# Designing an antibody Fv against a Fusobacterium glutaredoxin domain

Our target is a glutaredoxin domain-containing protein from Fusobacterium.

Target sequence: MIKVYGKENCSKCTSLKGILTNRNIEFEYIEDVKTLMIVASKARIMSAPVIEYNDTVYSMEAFLKVI

Starting Fv, with each chain numbered sequentially: VH: QVQLVQSGAEVKKPGSSVKVSCKASGGTFSNYAVNWVRQAPGQGLEWMGGIMPINGSTNYAQKFQGRVTITADKSTSTAYMELSSLRSEDTAVYYCARTSDDDARFFPGMDVWGQGTTVTVSS VL: QSVLTQPPSASGTPGQRVTISCSGSSSNIGGFYVNWYQQLPGTAPKLLIYDNNKRPSGVPDRFSGSKSGTSASLAISGLQSEDEADYYCAAWDSSPLSWVFGGGIKLTVL

Folding the sequences together gives this model.
């Protein structure tokens, strides 16, 4: 399962949702700033969205390379 | 430009609470994190916590967990910090500060600061 | 006691270059951007450097920042009397989840 951690007013979050939907890729979208901050901080990722896939945490740019 | 204007100085007794306001003008409020940073006399800066006004989500420094409550009112573009069970060591200048608006980035610097609110705790 | 370590003071004469250090750990400076704040006497802090080495509009280019590993530096070239202030480094810390500051350094211009 792909988990996308996003926030409100996030253009990259909207873009990623669009990309995944257009490719018929199933994902869970989680919009909880506390959870996003925790996941991002531990992975040392400094921007939204943050993606968890196969027990790995990705930036958007890194995630798009593996899908 | 965005300005942060804080409420006036307060003199408080030990054991009481103080609530400091921080009003934003000249820009949108809801997309910024608002942080509270205090500075005791002759001391350095100490982060207390912050809020994302868009959804009310808060994060508190461990030291202040249980004593601090940070809230925001989007309709008035105002954030509030309430510190309870005051002690003399809580005597400080309390600042609100905004992080820059980057719709993707999490940890930007605090680019706009309020003027500070002096809180004196004495018996 | 601050999480980030700065010397308590520094001094220089007009025209000199001064470097101000800041030391942290892998959970803060090692993983996140460093910001620097200038605080003139009796005033609120002002953002001086963000994202390790970038200057906000209105900050002269004689102020520069750098970061290496878990340490950061602020350099001030062409030192001027109005640079006399307190300087704080800051970073996000992932353990615990908080902003952390250096203890501040008082810069005196002689």
């Amino acid at each position: 399962m792909i988990k996308v951690y996003g926030k409100e007013n996030c253009s990259k979050c909207t873009s990623l949702k669009g990309i995944l939907t257009n490719r018929n890729i199933e994902f869970e979208y989680i919009e909880d700033v506390k959870t996003l901050m925790i996941v991002a901080s531990k992975a040392r990722i400094m921007s939204a969205p943050v993606i968890e896939y196969n027990d790995t945490v990705y930036s958007m740019e890194a995630f798009l390379k593996v899908i | 430009q965005v300005q942060l204007v804080q409420s006036g100085a307060e003199v408080k007794k030990p054991g009481s609470s103080v609530k400091v306001s921080c009003k934003a003008s000249g820009g949108t409020f809801s997309n910024y994190a608002v942080n509270w940073v205090r500075q005791a006399p002759g001391q350095g800066l100490e982060w207390m916590g912050g809020i994302m006004p868009i959804n009310g989500s808060t994060n508190y420094a461990q030291k202040f967990q249980g004593r601090v409550t940070i809230t925001a009112d989007k309709s008035t573009s105002t954030a509030y910090m309430e510190l309870s069970s005051l002690r003399s060591e809580d005597t400080a200048v309390y600042y609100c500060a905004r992080t820059s608006d980057d719709d993707a980035r999490f940890f930007p610097g605090m680019d706009v600061w309020g003027q500070g609110t002096t809180v004196t705790v004495s018996s | 006691q601050s999480v980030l370590t700065q010397p308590p003071s520094a001094s220089g004469t007009p025209g000199q270059r001064v470097t101000i250090s800041c030391s942290g750990s892998s959970s803060n400076i090692g993983g996140f951007y460093v910001n620097w704040y200038q605080q003139l006497p009796g005033t609120a802090p002002k953002l001086l450097i963000y994202d390790n080495n970038k200057r906000p509009s209105g900050v002269p280019d004689r102020f520069s920042g750098s970061k290496s590993g878990t340490s950061a530096s602020l350099a001030i070239s062409g030192l001027q009397s109005e640079d006399e202030a307190d300087y704080y480094c800051a970073a996000w810390d992932s353990s615990p989840l908080s902003w952390v500051f250096g203890g501040g350094i008082k810069l005196t211009v002689l």

Every structure and binding outcome here is computed rather than measured.

## The heavy-chain CDR3 and its neighbours

We begin with heavy-chain R105L and F106K plus light-chain G31R and W92V. Heavy-chain Phe106 lies in a largely hydrophobic target patch around Leu36, Met37, Ala40 and Met46, and light-chain Trp92 meets target Met37 and Ser41. The other two hardly reach the target.

Predicted affinity is lower, so the starting design remains the parent. No reliable pose emerges, though placing a charge in that patch is plausibly costly.

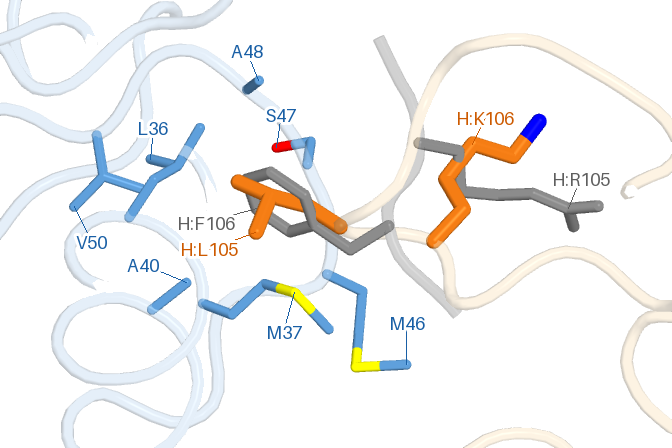
Heavy-chain F106K and R105L near target Leu36, Met37 and Met46, with old side chains gray, new ones orange and target residues blue. In every panel, a dashed line is a polar contact in that particular model; some don't hold up in repeat predictions, and the text doesn't count them.

Next come heavy-chain N55D, A104S and F106I with light-chain L97F. Beyond the patch, heavy-chain Asn55 grazes target Glu8 and Val33, heavy-chain Ala104 shares a backbone hydrogen bond with target Ala48, and light-chain Leu97 skims target Ile38 and Ser41.

The modelled interface improves greatly, and this mutant becomes the parent. Both CDR3 replacements keep their backbone bonds, to target Ala48 and Met46. Light-chain Phe97 covers target Met37, Ile38 and Ser41, while heavy-chain Phe107 gains target Ala40 and Ser41. Fuller packing along this helix probably outweighs the new aspartate's closeness to target Asp32.

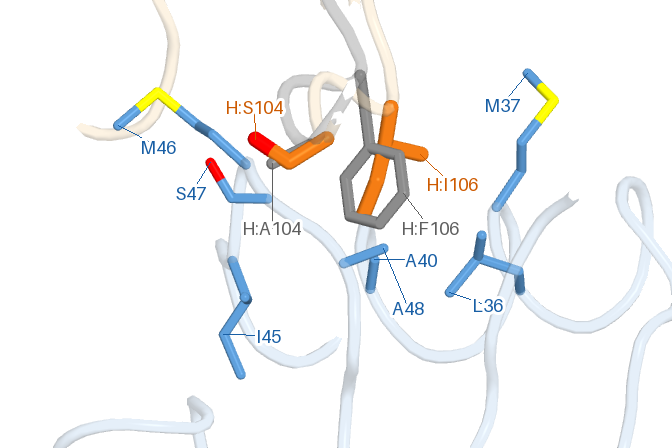
Heavy-chain F106I and A104S near target Met37, Met46 and Ala48.

Now take heavy-chain S104A and I106F with light-chain S94G and F97L. The heavy-chain pair contacts target Ala48 and the patch; both light-chain residues touch target Ser41.

This mutant is expected to be a much weaker binder. The smaller light-chain residues scarcely reach the helix, and heavy-chain Phe107 loses target Ala40, which supports the packing explanation.

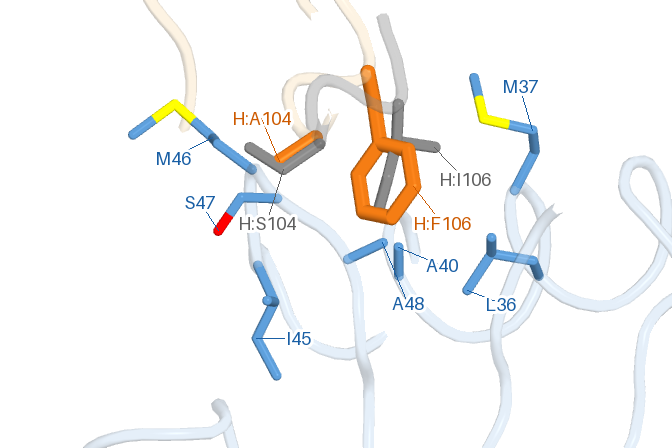
Heavy-chain I106F and S104A near target Leu36, Ala40 and Ala48.

Our next mutant combines heavy-chain D55Y and I106F with light-chain F32L and F97H. The aspartate sits near target Asp32 and the isoleucine in the patch. Light-chain Phe32 rests against target Ser41, Arg44 and Met46, and light-chain Phe97 against the helix.

Predicted affinity is far lower. Without a dependable pose, we can only suspect lost aromatic packing.

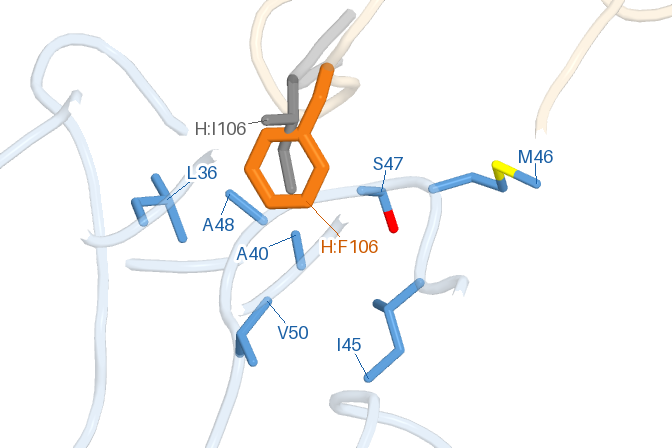
Heavy-chain I106F near target Leu36, Ile45 and Val50.

What about heavy-chain S104T with light-chain F32Y? The serine bonds to target Ala48 through its backbone; the phenylalanine spans target Ser41, Arg44 and Met46.

The modelled interface deteriorates sharply. Yet threonine adds contact with target Lys12, and tyrosine hydrogen-bonds to the backbone of target Ser41. The contacts do not explain this loss.

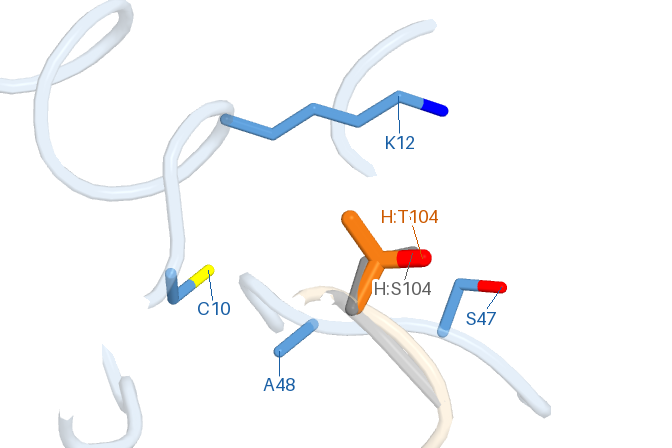
Heavy-chain S104T near target Cys10, Lys12 and Ala48.

## The heavy-chain CDR2 and surrounding loops

We turn to heavy-chain M52Y and R105E. The methionine touches target Val33, while the arginine only brushes target Lys7 and Met46.

Predicted affinity is higher, and both replacements enter the parent. Tyrosine bridges target Val33 and Met37, plausibly extending the helix packing. Glutamate adds no contact, though its charge may suit target Lys7. We cannot separate their contributions.

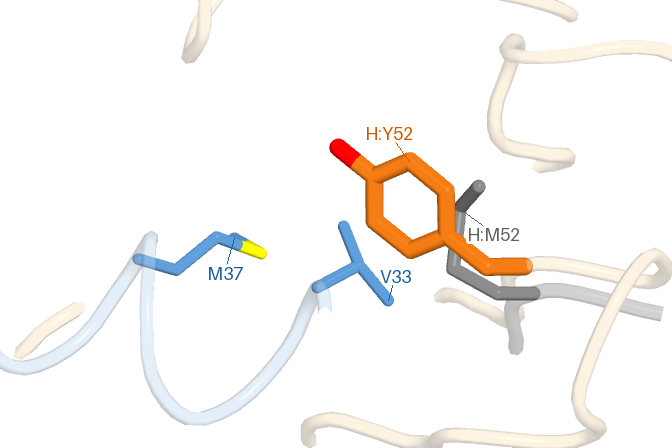
Heavy-chain M52Y near target Val33 and Met37.

Consider heavy-chain D55S and S104T with light-chain S26D and G31K. The heavy-chain pair sits by target Asp32 and Ala48. Light-chain Ser26 bonds through its backbone to target Arg44, which the glycine grazes.

We get a mutant expected to bind more weakly. The lysine reaches target Ser41 and Arg44, but light-chain positions 26 and 32 both lose that arginine, perhaps a poor trade. Threonine again touches target Lys12.

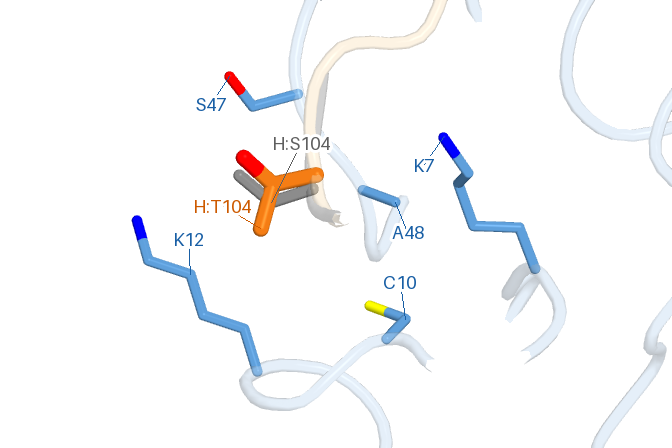
Heavy-chain S104T near target Lys7, Lys12 and Ala48.

Now we pair heavy-chain Y52M with light-chain F32H. The tyrosine covers target Val33 and Met37, the phenylalanine target Ser41 and Arg44.

Predicted affinity falls steeply. Methionine gives up target Met37, and histidine makes only glancing contacts, so thinner packing at both sites is the likely cause.

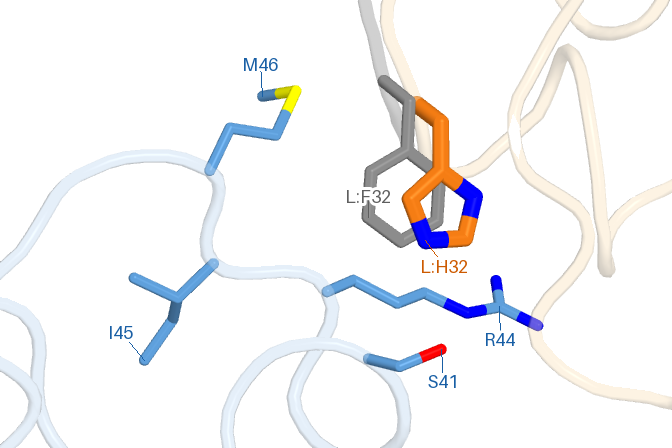
Light-chain F32H near target Ser41, Arg44 and Met46.

Next are heavy-chain Y52L, S104G and F107A with light-chain S94I. Both aromatics lie against target Met37, the heavy-chain serine bonds to target Ala48, and the light-chain serine skims target Ser41 and Arg44.

The modelled interface deteriorates badly. Glycine adds a backbone bond to target Asn9 and isoleucine meets target Ser41, but these apparently cannot make up for removing two rings from the helix.

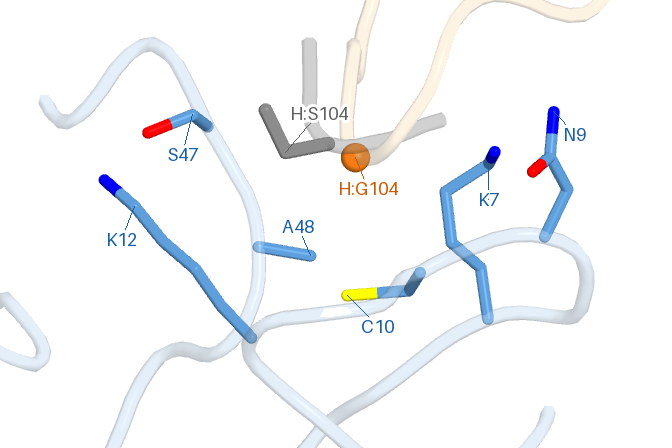
Heavy-chain S104G near target Asn9, Cys10 and Ala48.

## The CDR3 and CDR1 loops of both chains

Here we try heavy-chain I106W with light-chain S26D. The isoleucine occupies the patch and pairs backbones with target Met46; the serine bonds to target Arg44.

A far weaker binder is expected. Aspartate keeps the serine's bond, but tryptophan trades the bond to target Met46 for one to Ile45, and heavy-chain Phe107 loses target Ala40. The larger ring probably crowds its neighbour.

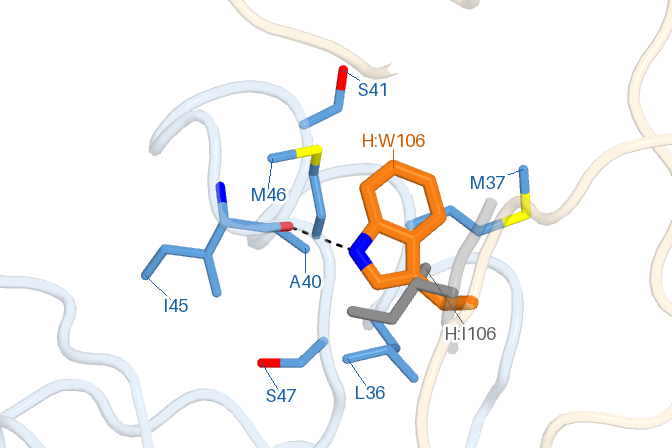
Heavy-chain I106W near target Ala40, Ile45 and Met46.

Then come heavy-chain D103E and light-chain S94Y. The aspartate hydrogen-bonds to target Lys7 and Ser11, while the serine just reaches target Ser41 and Arg44.

Predicted affinity is lower. Glutamate keeps both bonds and tyrosine settles against target Ser41, leaving no clear structural explanation.

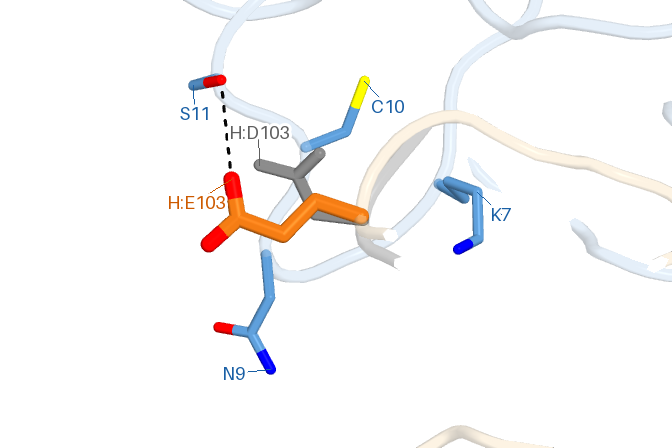
Heavy-chain D103E near target Lys7 and Ser11.

Take light-chain Y33I and W92M. The tyrosine leans on target Met46; the tryptophan covers target Met37 and hydrogen-bonds to Ser41.

The modelled interface deteriorates severely, and the pose is uncertain. Broad rings may suit these target methionines, and neither new side chain can donate a hydrogen bond.

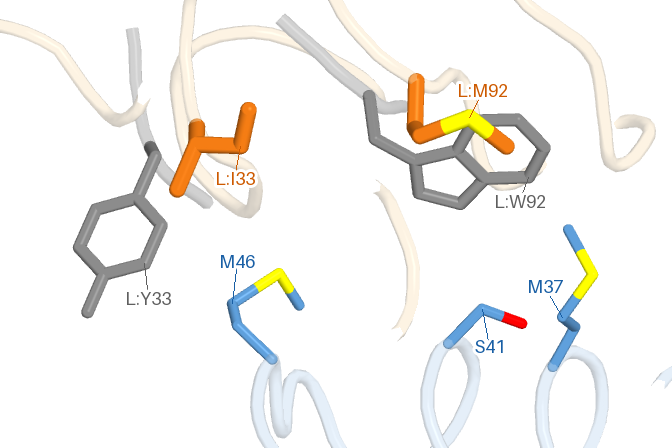
Light-chain W92M and Y33I near target Met37, Ser41 and Met46.

Suppose we make heavy-chain S104A, E105R and I106F with light-chain F97L. In that order, the parent's residues bond to target Ala48, brush target Lys7 and Met46, fill the patch and cover the helix.

Predicted affinity is much lower. Leucine retains only target Ile38, and heavy-chain Phe107 again loses target Ala40. New hydrogen bonds from the heavy-chain CDR2 seemingly cannot offset the lost packing.

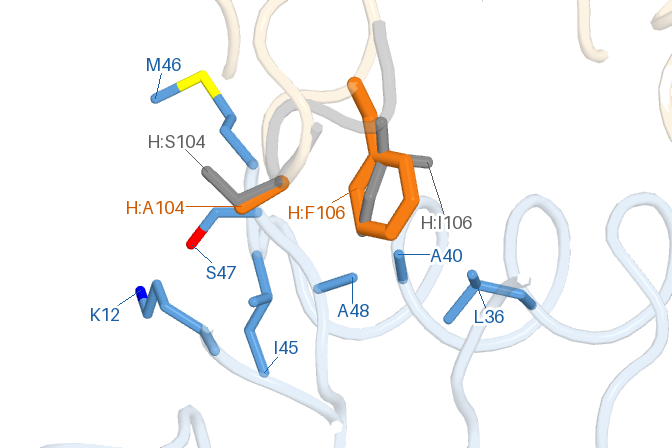
Heavy-chain I106F and S104A near target Ala40, Met46 and Ala48.

Another mutant carries heavy-chain N31T, S104F and I106S with light-chain F32E. On the target, the old residues respectively engage the Glu8 backbone, the Ala48 backbone, the patch, and Ser41 with Arg44.

It is expected to bind far more weakly. The pose shifts, both CDR3 replacements lose their backbone pairing, and serine touches only target Ser47. It is probably too small and polar for the patch.

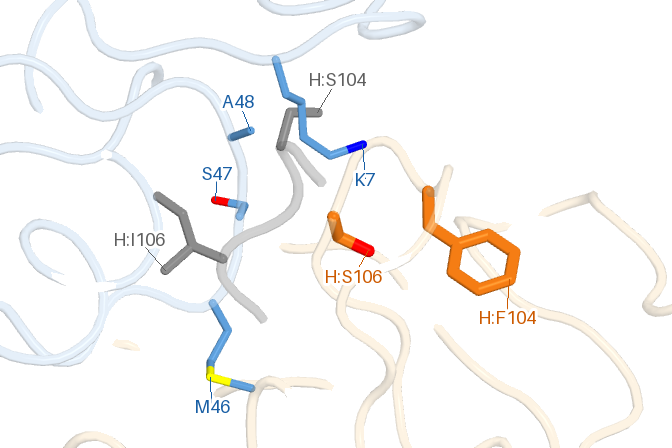
Heavy-chain I106S and S104F near target Lys7, Met46 and Ser47, with the parent laid onto the new pose.

Now consider heavy-chain N31L and I106Y with light-chain G31Q and F32M. The asparagine bonds to target Glu8 and the isoleucine fills the patch; the glycine grazes target Arg44, against which the phenylalanine rests.

Predicted affinity is far lower, with no trustworthy pose to inspect. Extra bulk in the patch and loss of the light-chain ring may both contribute.

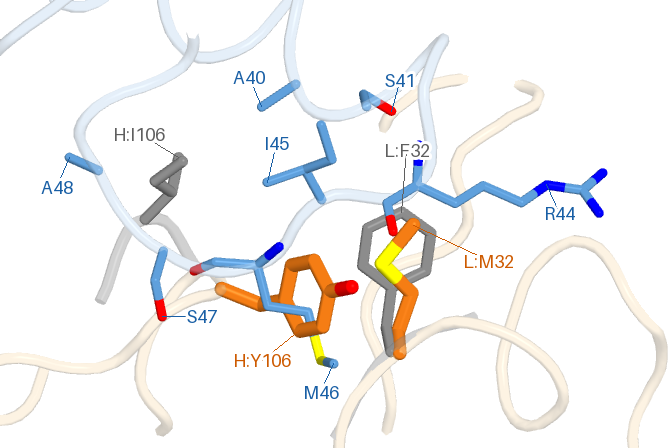
Heavy-chain I106Y and light-chain F32M near target Ala40, Arg44 and Met46, with the mutant laid onto the parent's pose.

## The whole interface

The best design carries heavy-chain M52Y, N55D, A104S, R105E and F106I with light-chain L97F. Its modelled pose is confident, and its predicted affinity is far higher than the starting design's.

Final sequence: VH: QVQLVQSGAEVKKPGSSVKVSCKASGGTFSNYAVNWVRQAPGQGLEWMGGIYPIDGSTNYAQKFQGRVTITADKSTSTAYMELSSLRSEDTAVYYCARTSDDDSEIFPGMDVWGQGTTVTVSS VL: QSVLTQPPSASGTPGQRVTISCSGSSSNIGGFYVNWYQQLPGTAPKLLIYDNNKRPSGVPDRFSGSKSGTSASLAISGLQSEDEADYYCAAWDSSPFSWVFGGGIKLTVL

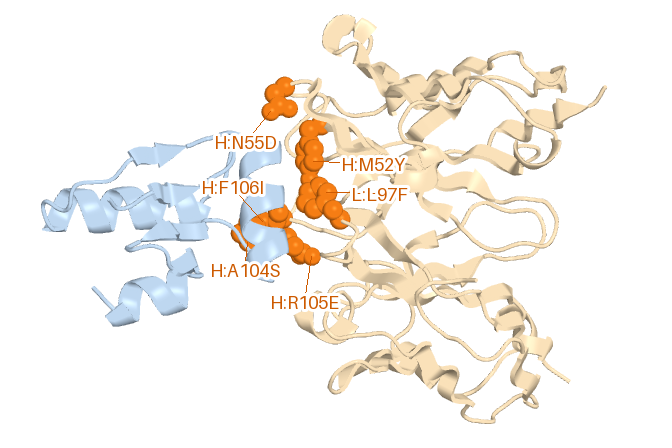
The final complex, with the target pale blue, the binder pale orange and side chains that differ from the start as orange spheres.

So what does this target want? Every mutant combines replacements, so preferences at single positions remain inferences. The predictions favor a compact hydrophobic isoleucine at heavy-chain 106, with backbone bonds from heavy-chain 104 and 106 to target Ala48 and Met46. They favor aromatics around it: heavy-chain Tyr52 and Phe107 and light-chain Trp92 and Phe97 along the target's Met37 helix, and light-chain Phe32 and Tyr33 against target Arg44 and Met46. At the polar edge, they favor keeping heavy-chain Asp103 and Ser104.

They argue against bulky, charged or small polar residues at heavy-chain 106, against stripping away the surrounding rings, and against assuming that a conservative replacement or an extra contact will help.